Stepwise substitutions in a minibinder for a YbjN domain-containing protein

The target is a YbjN domain-containing protein from Ruminococcus sp., and the binder is a 68-residue minibinder.

Target sequence: MADEINEKQAERVYETICEMFRDMDFTHTPHDEEMVVTCTVHGDDIPMDIAFYVFPKRQMVSLISLMPFKVPQDKRIDVALAVTTANYGIVDGSFDFDLGSGRIRFRMTESFRESIIGKAQFKYMLSAAASTIDLYNDKFLMMSKGYMSLDQFIDIEMNSMNDADSSDDTESSEED

Starting binder sequence: SFSKLFGLTEEEKEEKKEEIKEAVKEYYGIDDDDEFISDRELSRYMIFLKMGGEDIDEFVRFFKQYLL

Predicted starting complex, target first:
Amino acid sequence: MADEINEKQAERVYETICEMFRDMDFTHTPHDEEMVVTCTVHGDDIPMDIAFYVFPKRQMVSLISLMPFKVPQDKRIDVALAVTTANYGIVDGSFDFDLGSGRIRFRMTESFRESIIGKAQFKYMLSAAASTIDLYNDKFLMMSKGYMSLDQFIDIEMNSMNDADSSDDTESSEED
Amino acid sequence: SFSKLFGLTEEEKEEKKEEIKEAVKEYYGIDDDDEFISDRELSRYMIFLKMGGEDIDEFVRFFKQYLL
Repeated sequence: MADEINEKQAERVYETICEMFRDMDFTHTPHDEEMVVTCTVHGDDIPMDIAFYVFPKRQMVSLISLMPFKVPQDKRIDVALAVTTANYGIVDGSFDFDLGSGRIRFRMTESFRESIIGKAQFKYMLSAAASTIDLYNDKFLMMSKGYMSLDQFIDIEMNSMNDADSSDDTESSEED
Repeated sequence: SFSKLFGLTEEEKEEKKEEIKEAVKEYYGIDDDDEFISDRELSRYMIFLKMGGEDIDEFVRFFKQYLL
């Protein structure tokens, strides 16, 4: 019936994710009955534990990664604003912040309802997630520890935007 | 060890499933007896813990829309 069709479609998506990892020769842990594939990506500083969850009933696949720290209560408002600032500049995916626990996660969600998702899409999701998490995770941790203020976070983010804009205006009129 | 999470007895599995079910019902304020906490959802909770998740309440908050 519809449940059987949905389950088969989800199994195909799950196998596609596993094929992507095998093609990359990237260490991963498949969880066949759960339709979850986990891996660890080693960034510059904080290892990133990443999981692909395949949801048959909703016909969705989500990449989820939990930051391996909790934001202390007195830092949560500033970090929530930093997460909002970061999300504005992210092309795909988002950081979610739970004020009650201080947990930050990164999430990318795709529907596969009546559609096909290929290996290249999952490779993109993994690469985009790893790059995005790696770009921000140290800053969120530094804010949690009190080493970076919200104003400093925003200045870094705005300088990144200004550098990108100014590169189009650069005239090569100066010597090195 | 992460391998210990797969060594649950059938009794322990059913106990954990009931704990998750009660947490979902409490969080949403529902009294639905439908079986929506399968062995798959229990195992997903165990994977969530391996990934640094803290407890059942955090799991339910993270996956609430996926569980219903």

Everything below, structures and outcomes alike, was computed by a model that scores the interface; none of it was measured in a laboratory.

The first step joined two substitutions, p.Arg44Phe + p.Phe62Met. In the starting binder, Arg44 on helix 3 hydrogen-bonded to the backbone of the target's Glu34 and Val54 and lay against Glu34 and Phe55. Phe62, on helix 4, packed on the target's Leu66 and Arg105, and its own backbone hydrogen-bonded to Arg105.

The predicted effect was neutral, so the starting sequence remained the parent sequence. Phe44 now packed on the target's Val36, Tyr53 and Phe55, while Met62 kept Leu66 and Arg105. The new nonpolar contacts may have offset the lost hydrogen bonds.

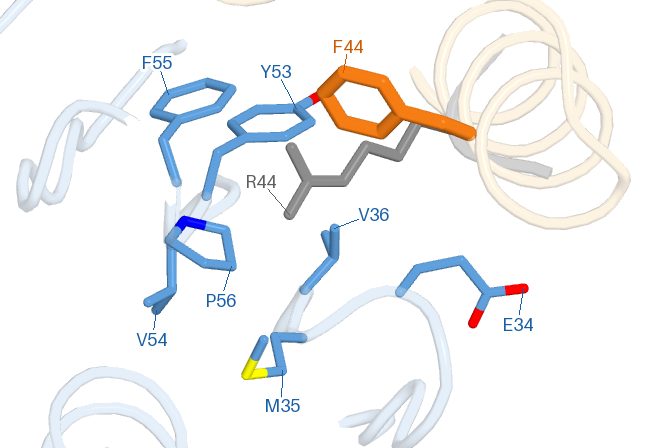
Close-up of p.Arg44Phe, with the old side chain in gray, the new one in orange and target residues, including Glu34, Val36, Tyr53 and Phe55, in blue. Only one of the repeated predictions is pictured each time, with dashes for its possible hydrogen bonds; the text goes by what most predictions agree on, which may be fewer bonds.

The second step was p.Gly29Asp. Gly29 sits in a loop of the binder and had no steady contact with the target.

By the score, the variant was level with the parent sequence, which was kept. Asp29 made no steady contact either, which probably explains why the added charge mattered so little.

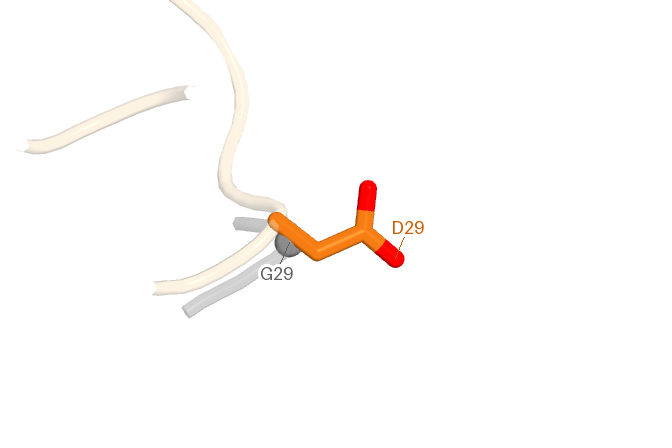
Close-up of p.Gly29Asp, where no target residue is close enough to be drawn.

Next came p.Ile47Asn. Ile47, on helix 3, packed on the target's His31, Glu34 and Val36.

This variant was inferior by the score, and the parent sequence stayed as it was. The model could not place the complex with confidence, so Asn47's contacts are unknown. A likely reason is that a polar side chain replaced a greasy one beside Val36.

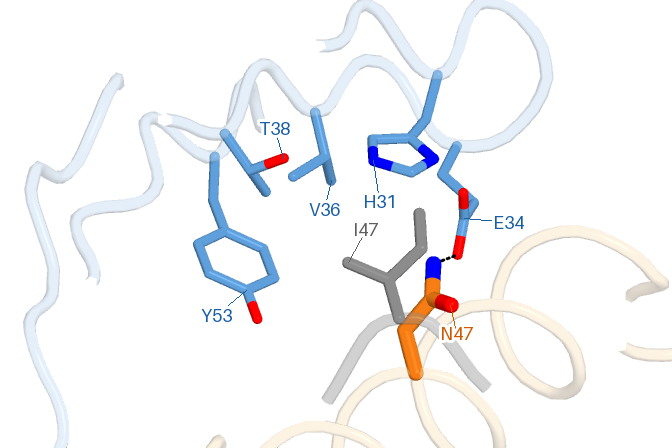
Close-up of p.Ile47Asn, with the target's His31, Glu34, Val36, Thr38 and Tyr53.

The fourth step paired p.Arg44Met + p.Ile47Gln. The parent sequence still had Arg44 bonded to the backbone of the target's Glu34 and Val54, and Ile47 resting on His31, Glu34 and Val36.

The double variant was less likely to bind, by the model, and was not carried forward. Again there was no reliable placement from which to read new contacts. Polar Gln47 may have suited the spot near Val36 poorly, but this step alone cannot separate the two substitutions.

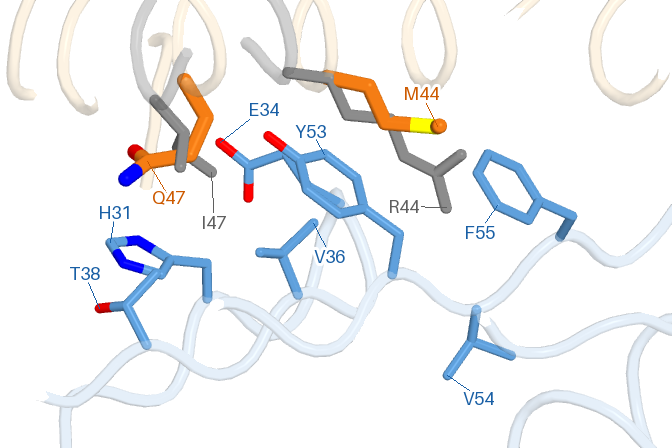
Close-up of p.Arg44Met + p.Ile47Gln, with the target's His31, Glu34, Val36, Tyr53 and Phe55 among the residues drawn.

The fifth step was p.Ile47Val + p.Tyr66Arg. Ile47 made the contacts already described. Tyr66, on helix 4, packed on the target's Phe55 and Arg58 and hydrogen-bonded to Ser62.

The predicted effect was negative, and the parent sequence was retained. The model settled on no trustworthy arrangement of this pair. One plausible factor is charge, since Arg66 would bring a second positive group near the target's Arg58; the shorter Val47 may also have contributed.

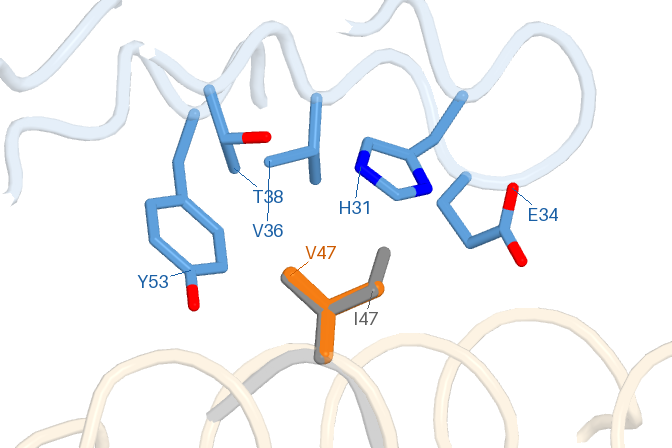
Close-up of p.Ile47Val, with the target's His31, Glu34, Val36, Thr38 and Tyr53.

The sixth step, p.Arg44Trp, changed position 44 alone. Arg44 had its two hydrogen bonds to the target's backbone, at Glu34 and Val54, and its packing on Glu34 and Phe55.

The modelled interaction was about as strong as before, and the parent sequence did not change. Trp44 kept a hydrogen bond to the backbone of Glu34 and packed on Tyr53 and Phe55. Its large aromatic surface probably made up for the lost bond to Val54.

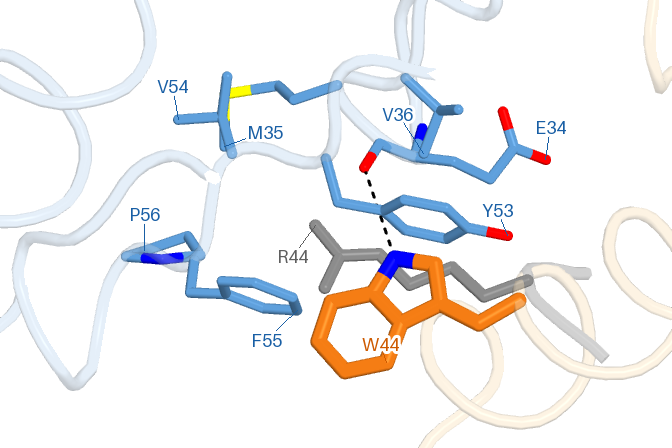
Close-up of p.Arg44Trp, with the target's Glu34, Val36, Tyr53, Val54 and Phe55 among the residues drawn.

The seventh step was p.Ser43Gly. Ser43, on helix 3, hydrogen-bonded to the target's Glu34 and packed against it.

The variant was far superior by the score and became the new parent sequence. Gly43 kept only a faint contact with Glu34, while the binder's Arg40 gained packing on the target's Met35. These contacts do not explain so large a gain, especially as a hydrogen bond was lost.

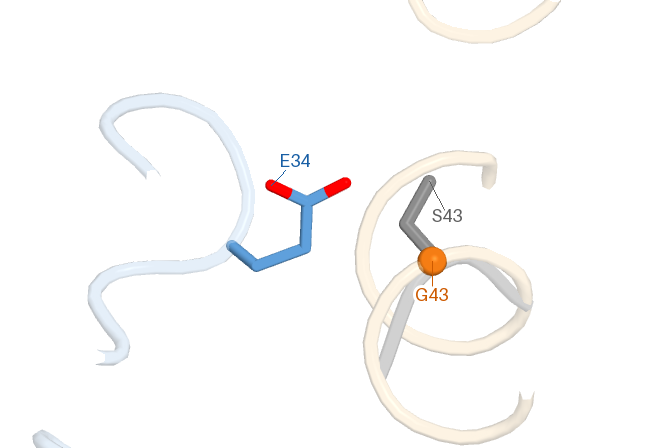
Close-up of p.Ser43Gly, with the target's Glu34.

On this Gly43 background, the eighth step tried p.Tyr66Phe, which removes only a hydroxyl group. Tyr66 touched the target's Phe55 and Arg58 and hydrogen-bonded to Ser62.

The model saw no real difference in binding, so the parent sequence stood. Phe66 kept Phe55 and Arg58 and added Met60, and the backbone of the binder's Leu68 gained a hydrogen bond to Lys57. The retained aromatic ring probably accounts for most of the tolerance.

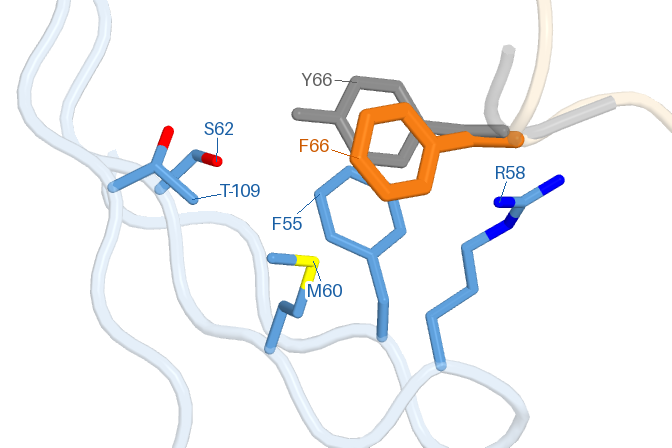
Close-up of p.Tyr66Phe, with the target's Phe55, Arg58, Met60, Ser62 and Thr109.

The ninth step was p.Met51Gln. Met51, near the end of helix 3, packed on the target's Thr38, Asp49 and Ile50.

The score barely moved, and the substitution was not adopted. Gln51 packed only on Thr38. Polar neighbors such as Thr38 and Asp49 may make a polar side chain acceptable here.

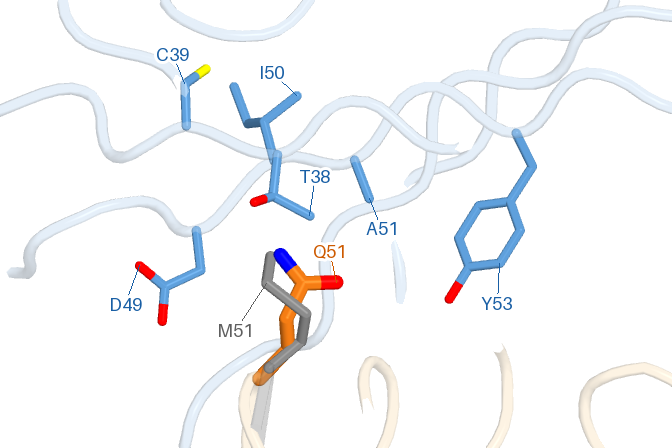
Close-up of p.Met51Gln, with the target's Thr38, Asp49, Ile50 and Tyr53 among the residues drawn.

The tenth step combined p.Met51Val + p.Phe62Trp. Met51 had the contacts just given. Phe62 packed on the target's Ile64, Leu66 and Arg105, with a backbone hydrogen bond to Arg105.

Taken together, the predicted effect was negligible, and the parent sequence was kept. Val51 reached only Thr38, whereas Trp62 spread over Leu66, Asp96, Asp98, Arg103 and Arg105 and kept the backbone bond. The larger ring's gains may have balanced the smaller Val's losses.

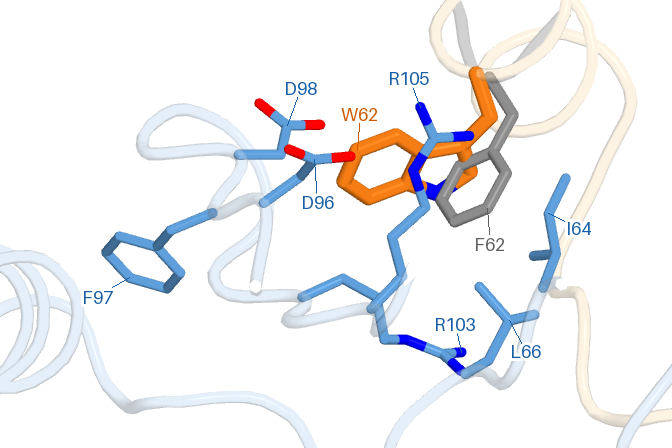
Close-up of p.Phe62Trp, with the target's Ile64, Leu66, Asp96, Asp98, Arg103 and Arg105 among the residues drawn.

The eleventh step was p.Arg44Met + p.Phe62Met. In the parent sequence, Arg44 hydrogen-bonded to the backbone of the target's Glu34 and Val54 and packed on Glu34, Tyr53 and Phe55; Phe62 was as in the previous step.

By the model, this pair was no more and no less likely to bind, and it was set aside. Met44 packed on Val36, Tyr53 and Phe55, and Met62 on Leu66, Arg103 and Arg105, but Arg40 lost Met35. Nonpolar packing may again have replaced the lost hydrogen bonds.

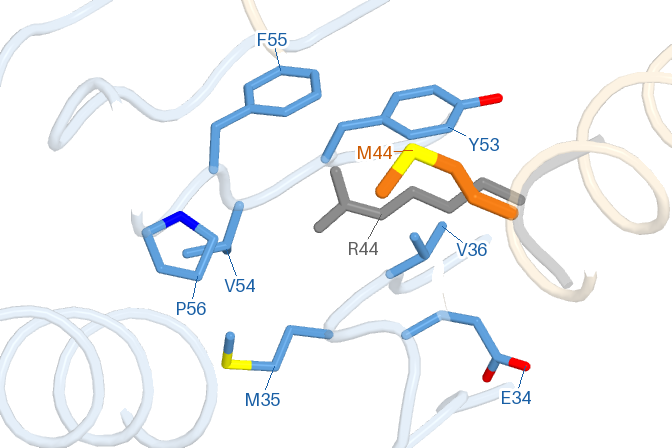
Close-up of p.Arg44Met, with the target's Glu34, Val36, Tyr53, Val54 and Phe55 among the residues drawn.

The twelfth step was p.Gly52Tyr. Gly52 lies in the loop between helices 3 and 4, where its backbone hydrogen-bonded to the target's Arg103.

The modelled interaction got weaker, and Gly52 stayed. Tyr52 packed on Asp49 and Leu66 and hydrogen-bonded to the backbone of both, but the bond to Arg103 was gone. Elsewhere, the binder's Phe63 lost Phe55 and Tyr66 lost Arg58. The bulky side chain probably disturbed its surroundings more than its own contacts repaid.

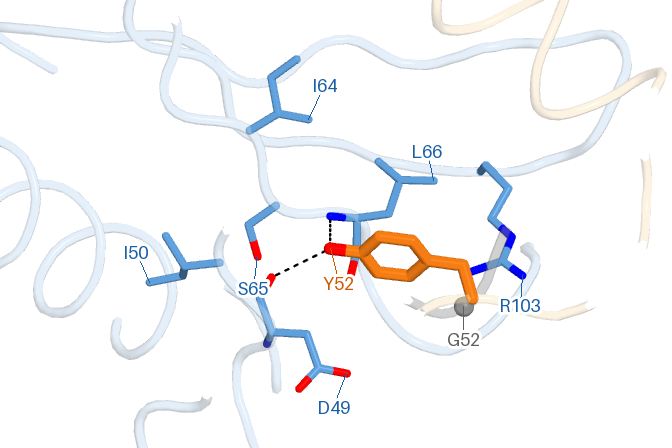
Close-up of p.Gly52Tyr, with the target's Asp49, Ile64, Leu66 and Arg103 among the residues drawn.

The thirteenth step was p.Arg44Ile + p.Phe62Met. It replaced the same Arg44 and Phe62, with the same contacts, as the eleventh step did.

This pair was superior by the score and became the parent sequence. Ile44 packed on the target's Glu34 and Tyr53, and Met62 on Leu66, Arg103 and Arg105. Arg40 lost Met35 and Tyr66 lost Arg58, so contacts alone do not explain the gain. Because Met44 with the same Met62 had been neutral, Ile44 seems to matter, though Ile44 was never tried alone.

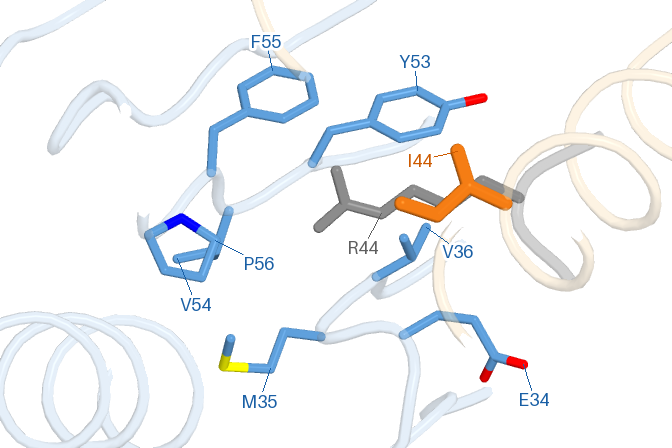
Close-up of p.Arg44Ile, with the target's Glu34, Val36, Tyr53, Val54 and Phe55 among the residues drawn.

The fourteenth step was p.Met46Leu + p.Tyr66Phe. Met46, on helix 3, had no steady contact with the target, and Tyr66 now packed only on Phe55.

The outcome was a draw, and the parent sequence held. Leu46 still touched nothing steadily; Phe66 packed on Phe55, Arg58 and Met60, and the binder's Glu41 formed a salt bridge with Lys57. Both substitutions swap like for like, which may be why so little changed in the score.

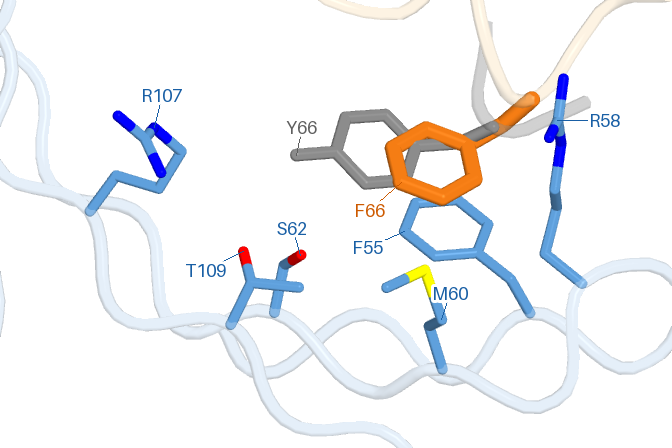
Close-up of p.Tyr66Phe in the pair with p.Met46Leu, with the target's Phe55, Arg58, Met60 and Ser62 among the residues drawn.

The fifteenth step was p.Asp57Pro + p.Tyr66Phe. Asp57, near the start of helix 4, made no steady contact with the target, and Tyr66 packed on Phe55.

Predicted binding was essentially unchanged, and neither substitution was carried forward. Pro57 made no steady contact, and Phe66 packed on Phe55 and Arg58. Position 57 probably lies too far from the target to matter directly.

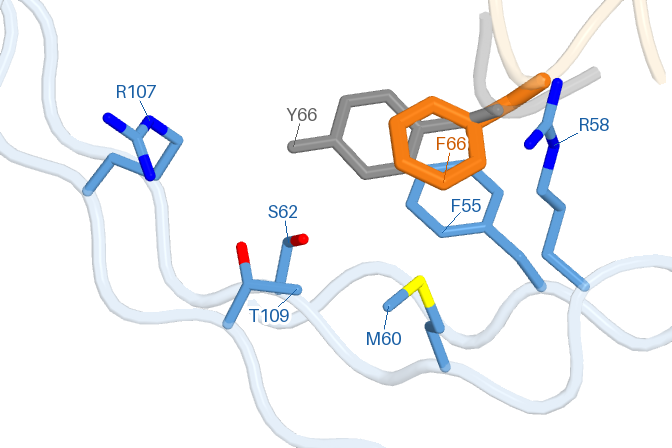
Close-up of p.Tyr66Phe in the pair with p.Asp57Pro, with the target's Phe55, Arg58, Met60 and Ser62 among the residues drawn.

The sixteenth step was p.Leu5Lys. Leu5, on helix 1, had no steady contact with the target.

The variant was more likely to bind, by the model, and was adopted. Lys5 formed a salt bridge with the target's Glu34 and hydrogen-bonded to and packed on His31, while the binder's Phe6 gained packing on Glu34. The likely reason is charge: a positive side chain now meets a negative one.

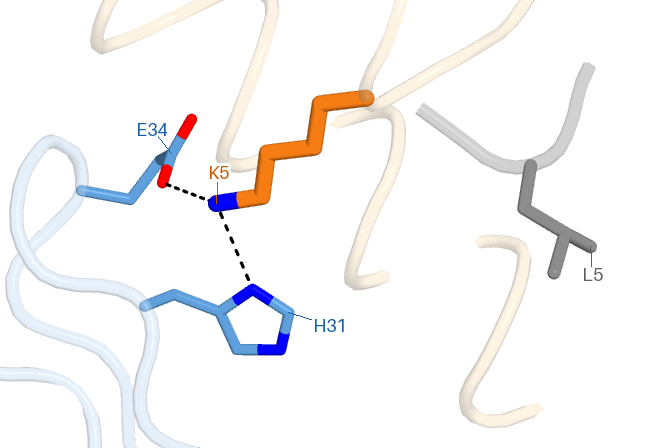
Close-up of p.Leu5Lys, with the old binder laid onto the new pose and the target's His31 and Glu34.

That was the last step, and its product is the best design overall, far superior to the starting sequence by the score. It carries p.Leu5Lys, p.Ser43Gly, p.Arg44Ile and p.Phe62Met.

Final binder sequence: SFSKKFGLTEEEKEEKKEEIKEAVKEYYGIDDDDEFISDRELGIYMIFLKMGGEDIDEFVRMFKQYLL

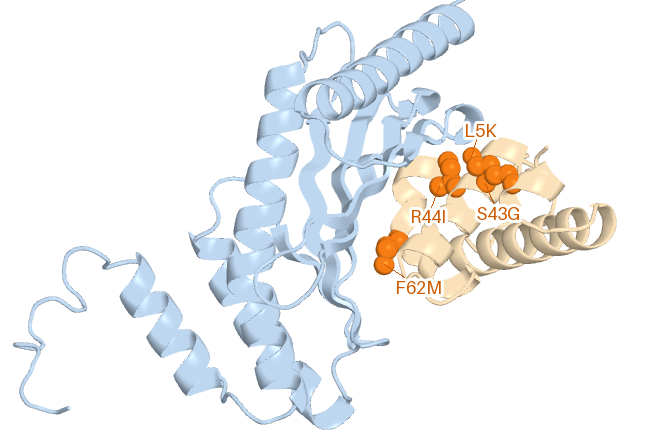
The whole final complex, with the target in pale blue, the binder in pale orange and the side chains that differ from the start as orange spheres.

What this target wants, as far as the predictions go, is a greasy center with charged contacts around it. Position 47 favors Ile against His31, Glu34 and Val36: Asn was inferior alone, and Gln and Val were inferior in pairs. Position 44 accepts nonpolar side chains beside Tyr53, with Ile favored, although its gain came together with Met62. Position 62 tolerates Met or Trp, in pairs, over Leu66 and Arg105. Position 66 does well with an aromatic ring on Phe55; Arg appeared there only in an inferior pair. Position 51 is forgiving.

Near Glu34, the predictions favor a positive side chain at position 5 and Gly at position 43, the latter for reasons the contacts leave open. Gly52 is best left small. Several charged partners were never varied and seem sensible to keep: Arg40 with Glu7, Glu54 with Lys70, Glu58 with Arg103 and Arg61 with Asp98. The main things to avoid are polar side chains at position 47 and bulk at position 52.